Interviewer: How does the starting minibinder sit on its target, a helicase-related protein from Acinetobacter baumannii?

The target sequence is: VEGKPWFGNWESDCMSYNEIYDDSITHNKIAWTMALDRLKWNLNQGRYPALVVCKHIAHCENLCKFFKKKLDIKYNIACVHVNTHTKLRQQIMKDFREGKIDILVSTTIIARGKNFPKLRYLLNTASMDSQEKSIQFLGRLVRKDESKSKVYLDDLHYPGNYLSRHGNHRRKYYQDQGLKVIRLSKLWDKYPRHKPFQG

The starting binder is: MSEKEKKYKEYLRNDAEKLLEIAKKTNDEEEIHDVYFFIMQLINEARYEVSPFEYIDELEELLEKYSFESKDDLIAFLKEIINLLE

Here is the predicted structure of the unmutated complex.
Amino acid sequence: VEGKPWFGNWESDCMSYNEIYDDSITHNKIAWTMALDRLKWNLNQGRYPALVVCKHIAHCENLCKFFKKKLDIKYNIACVHVNTHTKLRQQIMKDFREGKIDILVSTTIIARGKNFPKLRYLLNTASMDSQEKSIQFLGRLVRKDESKSKVYLDDLHYPGNYLSRHGNHRRKYYQDQGLKVIRLSKLWDKYPRHKPFQG
Amino acid sequence: MSEKEKKYKEYLRNDAEKLLEIAKKTNDEEEIHDVYFFIMQLINEARYEVSPFEYIDELEELLEKYSFESKDDLIAFLKEIINLLE
């Protein structure tokens, strides 16, 4: 694979999956900014309530704090995960389902909830393996319902060991479910004078 | 700084310069957004491929400085990235 010879030594011996995840996603402000960019674009299109999915509590908390800092104060933003007090979590999820919360940042604990019929946008920031639970959950949330508008899905693909392969598996799953998968960064495909680096 | 890192820095600077020229010429909101997302992608890949990336603290300061609300913000951000990579 072109552009990857220097990954070989690093990939094989230096970092565990959890260390790579924390460095590349949980604490990576560039990745937070990319998530913010996708969220802002969709919010400007009127696509809320929006759900942002994370794998780890720390990432969920980091993104929620970051979004509250960077987004227009008019948006009601909330965060839920396993450490959120049970009654508060239940109230936040109820409020989100009813459209009273514009942006919910959550770990996959959200899968224990119910349908979200008012959902307009789903942003998956988690680099989950193509495990059935995570795929079925995402599929259920974007399933068209006669009583609701189209739900838009963005799924972030990360470079690097484990993470890139996990993203490839999710893309294949979406394709197998009949979803049209469109790469966000089409610029070099449209003007193929200089190939981008691949993770 | 290794020779490998110097060459990678040169590639990233050249890509940023090409993106700057595209950004200057376009008034298409979607193309402006594509340029912004693509430079973020390039920087994110550079962070992973060159460790330690000597400009990470400066880059994070630039990310705080710009909120990408306009074409002018994108152009200013790209110019600062190019200068940082010199």

Designer: Nothing here is measured in an assay; the structures and binding outcomes are all computed predictions. The binder's second helix lays F37, M40 and I43 across target I30, T33 and M34. Binder H33, N44 and R47 make polar contacts with target D37, N28 and D23, respectively, while acidic residues on and after helix 3 pair with target lysines.

Interviewer: What's the binding outcome of the binder substitutions F37→Y, L42→F, E45→K and E49→Y?

Designer: A large predicted reduction. Binder F37 lay against target M34 and L184, and E45 against target P159. The variant cannot be placed reliably, so no new contacts identify the cause.

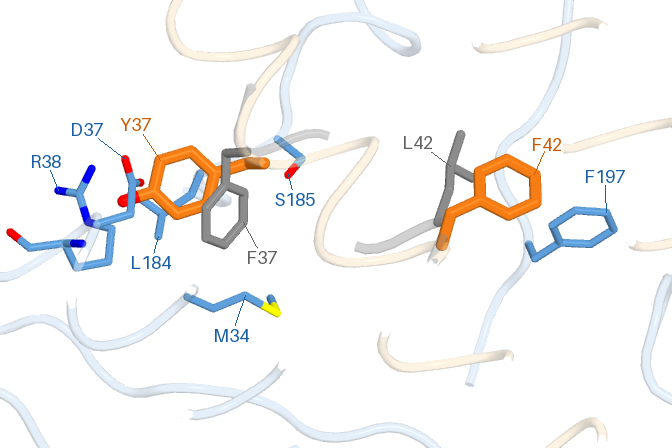
F37→Y and L42→F are overlaid on the earlier pose near target M34, R38 and L184, with old side chains gray, new ones orange and target residues blue. Throughout, dashed lines are the polar contacts of just the one model drawn; the description keeps to bonds found in a majority of the models.

Interviewer: If E31→A, V35→Q, E45→V and E60→Q were the only differences, would binding remain the same?

Designer: No, it is predicted to decrease sharply, leaving the pose uncertain. Glutamine cannot keep binder E60's salt bridge to target K29, but any of these substitutions could contribute.

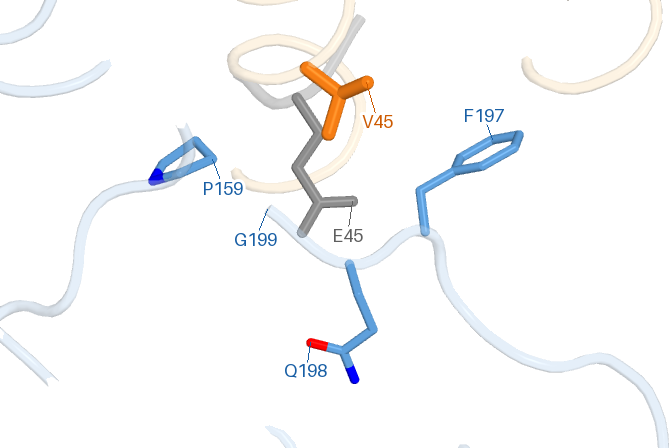
E45→V is overlaid on the earlier pose near target P159 and F197.

Interviewer: Does combining Y11→L, D15→S, M40→Y and F68→Y raise, lower or preserve binding?

Designer: It greatly lowers predicted binding, and no dependable pose emerges. Of these binder residues, only M40 had substantial contact, with target T33 and M34. Tyrosine may be too bulky there, though its effect isn't isolated.

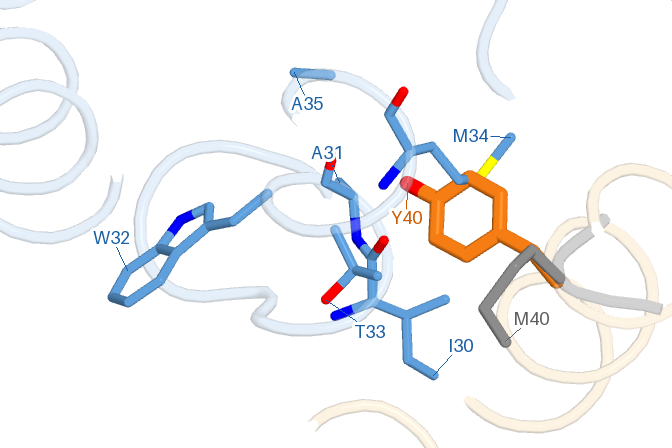
M40→Y is overlaid on the earlier pose near target I30, T33 and M34.

Interviewer: How does binding shift, if at all, with Y8→V, R47→W and Y48→F?

Designer: It shifts downward in the prediction. Binder W47 keeps contact with target I30 but loses arginine's salt bridge and hydrogen bond to target D23. Binder F48 lacks tyrosine's hydrogen bond to the backbone of target N161. Added contacts with target S24, P159 and F197 apparently don't compensate.

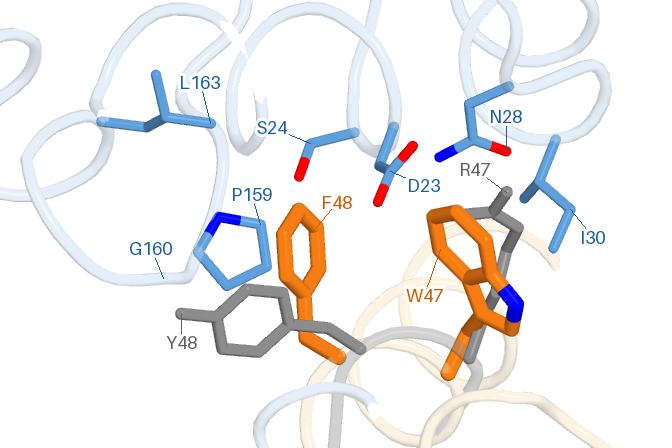
Y48→F and R47→W appear with target D23, I30, P159 and G160.

Interviewer: Does the E31→R variant show enhanced affinity over the running best, still the starting design?

Designer: No, predicted affinity is greatly diminished, with no trustworthy placement. Binder E31 had no steady partner, so contacts don't explain this. Reversing its charge might be unfavorable near the target's basic residues.

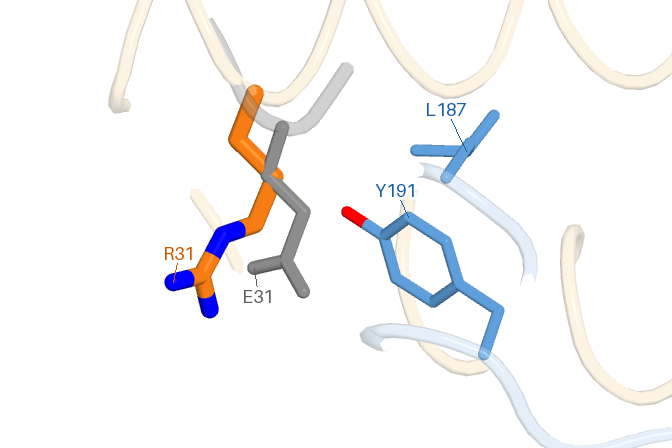
E31→R appears with target L187 and Y191.

Interviewer: What's the binding outcome of Q41→Y?

Designer: A predicted improvement, making this the running best. On helix 2, glutamine only grazed target M34 and S185, whereas tyrosine rests against target M34 and W188. Its broad ring probably covers these nonpolar side chains better.

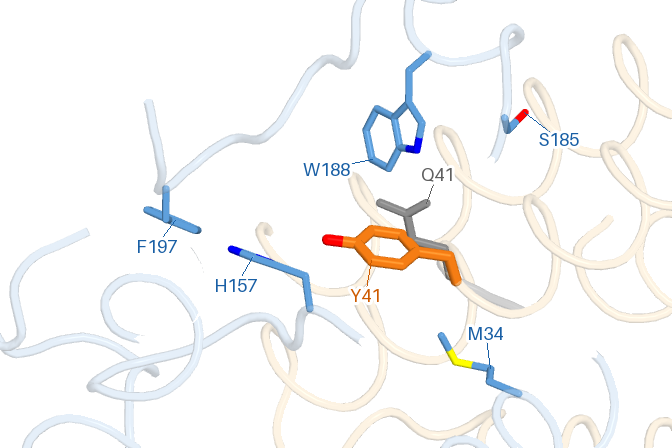
Q41→Y appears with target M34, H157 and W188.

Interviewer: With Y41 carried forward, would adding R47→E and E64→D leave binding the same?

Designer: No, it is expected to fall steeply, and the pose becomes unreliable. Binder R47 paired with target D23, and E64 with target K29. Aspartate keeps the charge at 64, so I suspect position 47, where attraction could turn into repulsion.

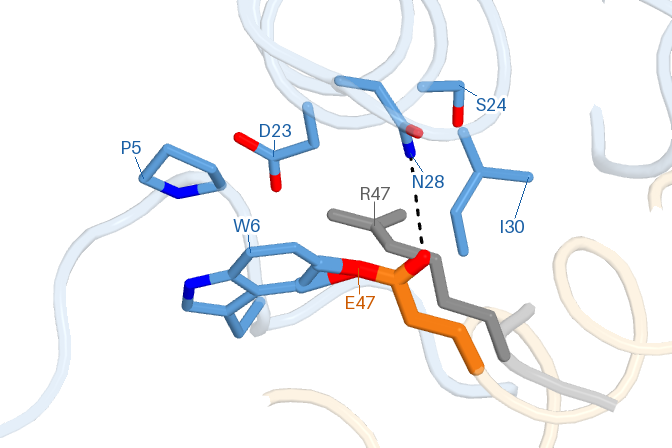
R47→E appears with target D23, N28 and I30.

Interviewer: Do H33→R, I43→L and N44→A together raise, lower or preserve binding?

Designer: They lower it greatly, as modelled. Binder H33 hydrogen-bonded to target D37 and R38; here arginine loses those bonds and brings its positive charge close to that same R38. Binder A44 gives up the hydrogen bond to target N28 and most of asparagine's packing, while position 43 stays marginal. The blame can't be divided.

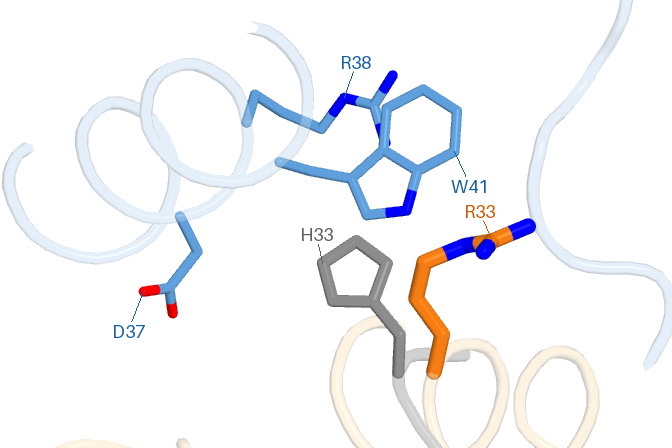
H33→R appears with target D37, R38 and W41.

Interviewer: Can you tell me how binding shifts, if at all, with D34→E, F37→L, M40→L and E64→D?

Designer: Predicted binding shifts upward, and all four join the running best. Both leucines keep contact with target M34, with L37 adding target D37 and L40 trading that residue for target I30. The longer binder E34 reaches target L184 and L187, and D64 retains the bridge to target K29. Leucine may fit this patch better, but the gain belongs to the group.

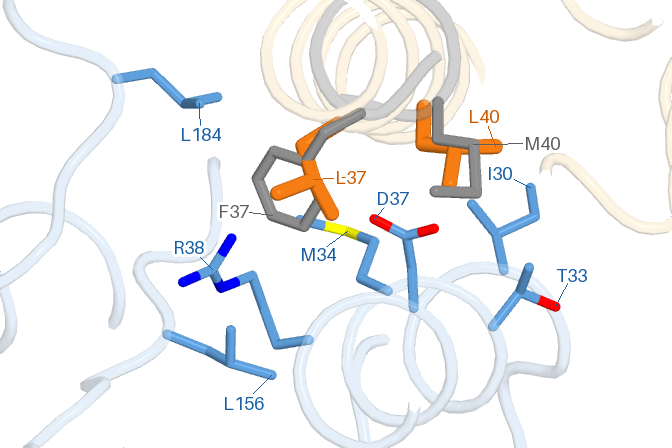
F37→L and M40→L appear with target I30, M34, D37 and L184.

Interviewer: Does the variant with E3→R, E49→A and E60→R show enhanced affinity?

Designer: No, computed affinity is diminished. Binder positions 3 and 49 lack steady partners before and after, while position 60 goes from brushing target K29 and I30 to brushing target N28. Contacts explain little; losing negative charge against a lysine-rich surface may matter.

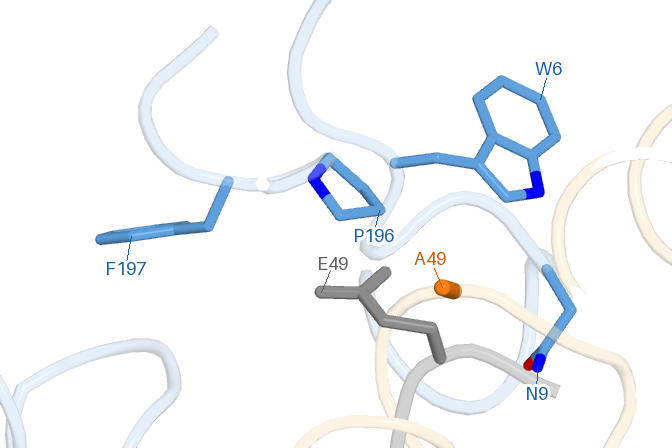
E49→A appears with target W6, P196 and F197.

Interviewer: What's the outcome of D15→T with E45→A?

Designer: A large reduction in predicted binding. On helix 1, T15 loses aspartate's hydrogen bonds to target Y191 and H194. On helix 2, A45 loses the salt bridge to target R193 and a hydrogen bond to target H194. Both keep their packing, which suggests the polar interactions matter.

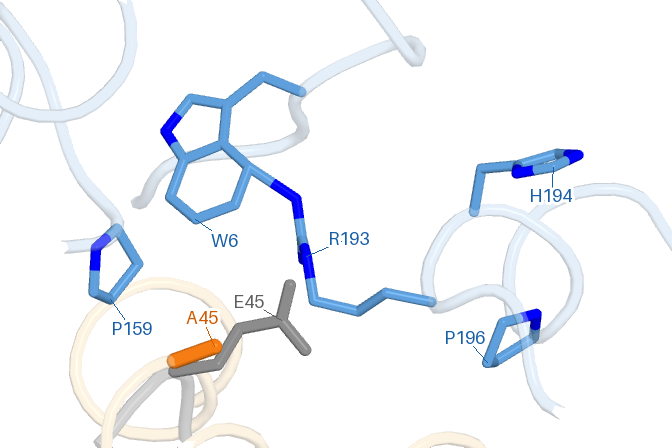
E45→A appears with target P159, R193 and H194.

Interviewer: If K18→A and N44→L were the only differences, would binding remain the same?

Designer: Yes, it is predicted to stay about the same, so neither is kept. Binder position 18 still touches target Y191. Binder L44 loses the hydrogen bond to target N28 but stays against target I30 and P159, where its nonpolar surface may compensate.

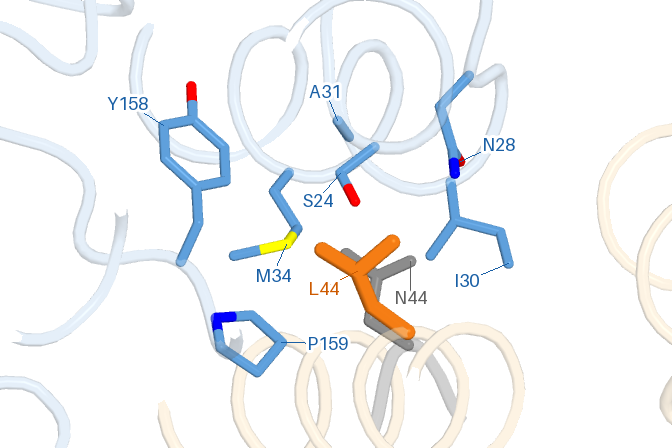
N44→L appears with target N28, I30 and P159.

Interviewer: Tell me whether N14→L, E31→I, Y36→H and L37→K raise, lower or preserve binding.

Designer: They lower predicted binding severely, and the variant finds no convincing placement. Binder L37 nestled against target M34, D37, R38 and L184, while the others made only glancing contact. Lysine there would plausibly bury a charge beside target R38, though it isn't tried alone.

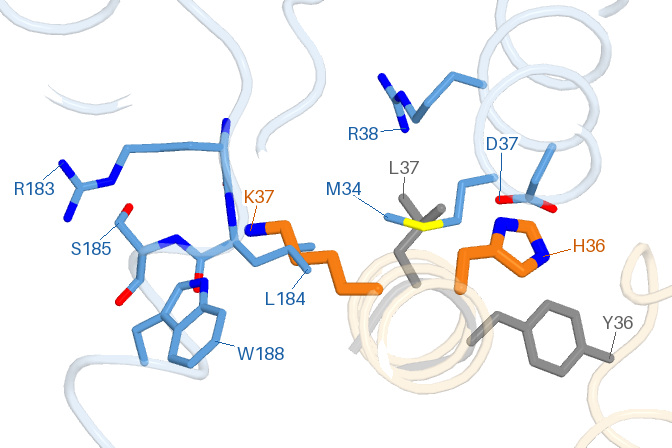
L37→K and Y36→H are overlaid on the earlier pose near target M34, D37, R38 and L184.

Interviewer: How does binding shift, if at all, with E3→D, Y11→W and E29→K?

Designer: It doesn't shift appreciably in the prediction, and the running best stands. Binder position 3 remains without a steady partner, and position 29 touches target W41 with either charge. Binder W11 keeps target H194 and adds target K195, without evident benefit.

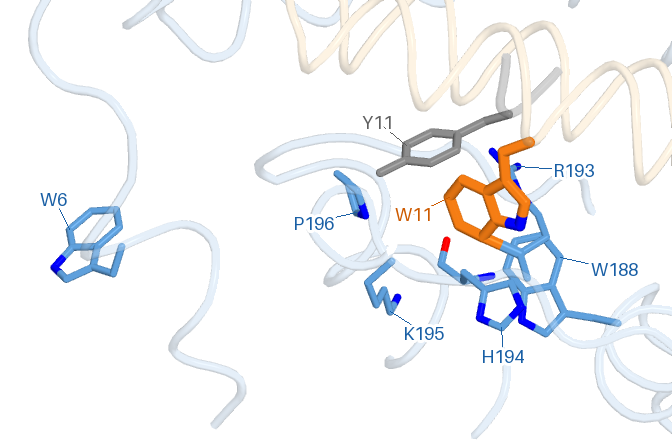
Y11→W appears with target H194, K195 and P196.

Interviewer: Does the variant with Y36→F and F38→A show enhanced affinity?

Designer: Yes, predicted affinity is enhanced, and both carry forward. Binder Y36 only skimmed target D37, whereas F36 settles against target T33 and D37. Binder A38 gives up target L187 and Y191 but keeps target W188, which binder L42 now meets too. Removing bulk may let the helix seat better, although neither substitution is isolated.

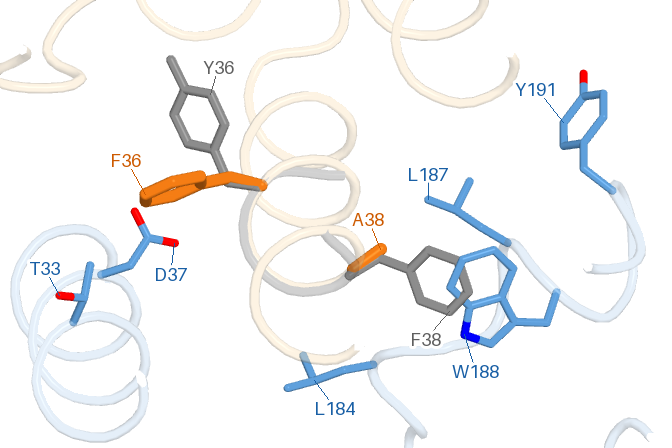
F38→A and Y36→F appear with target T33, D37, L187 and W188.

Interviewer: What's the binding outcome of K7→A, H33→R and L42→V?

Designer: A predicted improvement, and all three are kept. Binder K7 had no steady contact, but A7 meets target P196 and F197, and neighboring binder Y8 and Y11 gain hydrogen bonds. Binder R33 replaces histidine's hydrogen bond to target D37 with a salt bridge, while V42 eases away from target W188. H33→R also appeared in a much poorer variant, so its value may depend on its surroundings, or its companions may decide the outcome.

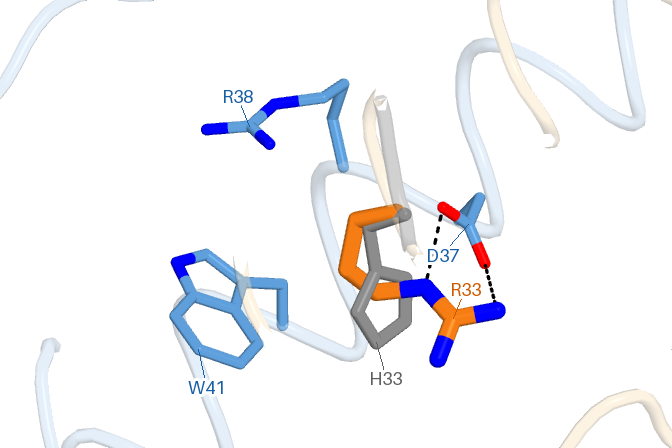
H33→R appears with target D37, R38 and W41.

Interviewer: Which design is best overall?

Designer: That last variant, with a confidently modelled interface and far better predicted binding than the start. It carries K7→A, H33→R, D34→E, Y36→F, F37→L, F38→A, M40→L, Q41→Y, L42→V and E64→D.

Its sequence is: MSEKEKAYKEYLRNDAEKLLEIAKKTNDEEEIREVFLAILYVINEARYEVSPFEYIDELEELLDKYSFESKDDLIAFLKEIINLLE

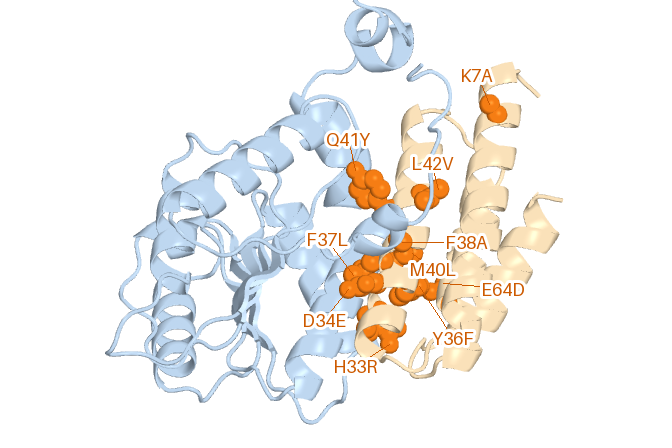
The final complex shows the target in pale blue and the binder in pale orange, with side chains that differ from the start as orange spheres.

Interviewer: What does this target want from a binder?

Designer: The predictions favor a nonpolar center on helix 2: F36, L37 and L40 over target I30, T33 and M34, with a small A38 against target W188. They favor tyrosine at binder 41, the only improvement isolated, which ends up against target H157, Y158 and P159. On helix 1, A7, Y8 and Y11 engage the target's terminal loop.

Around that center, they favor matched charges: binder R47 with target D23, binder R33 with target D37, binder D15 and E45 with target R193, and binder D64 with target K29 and K70. Binder 44 appears to accept asparagine or leucine.

They disfavor arginine in place of binder E31. With less certainty, because the substitutions come in groups, they also argue against replacing binder R47, stripping the binder's acids at 15, 45 or 60, or giving it a bulky ring at 40 or a positive charge at 37.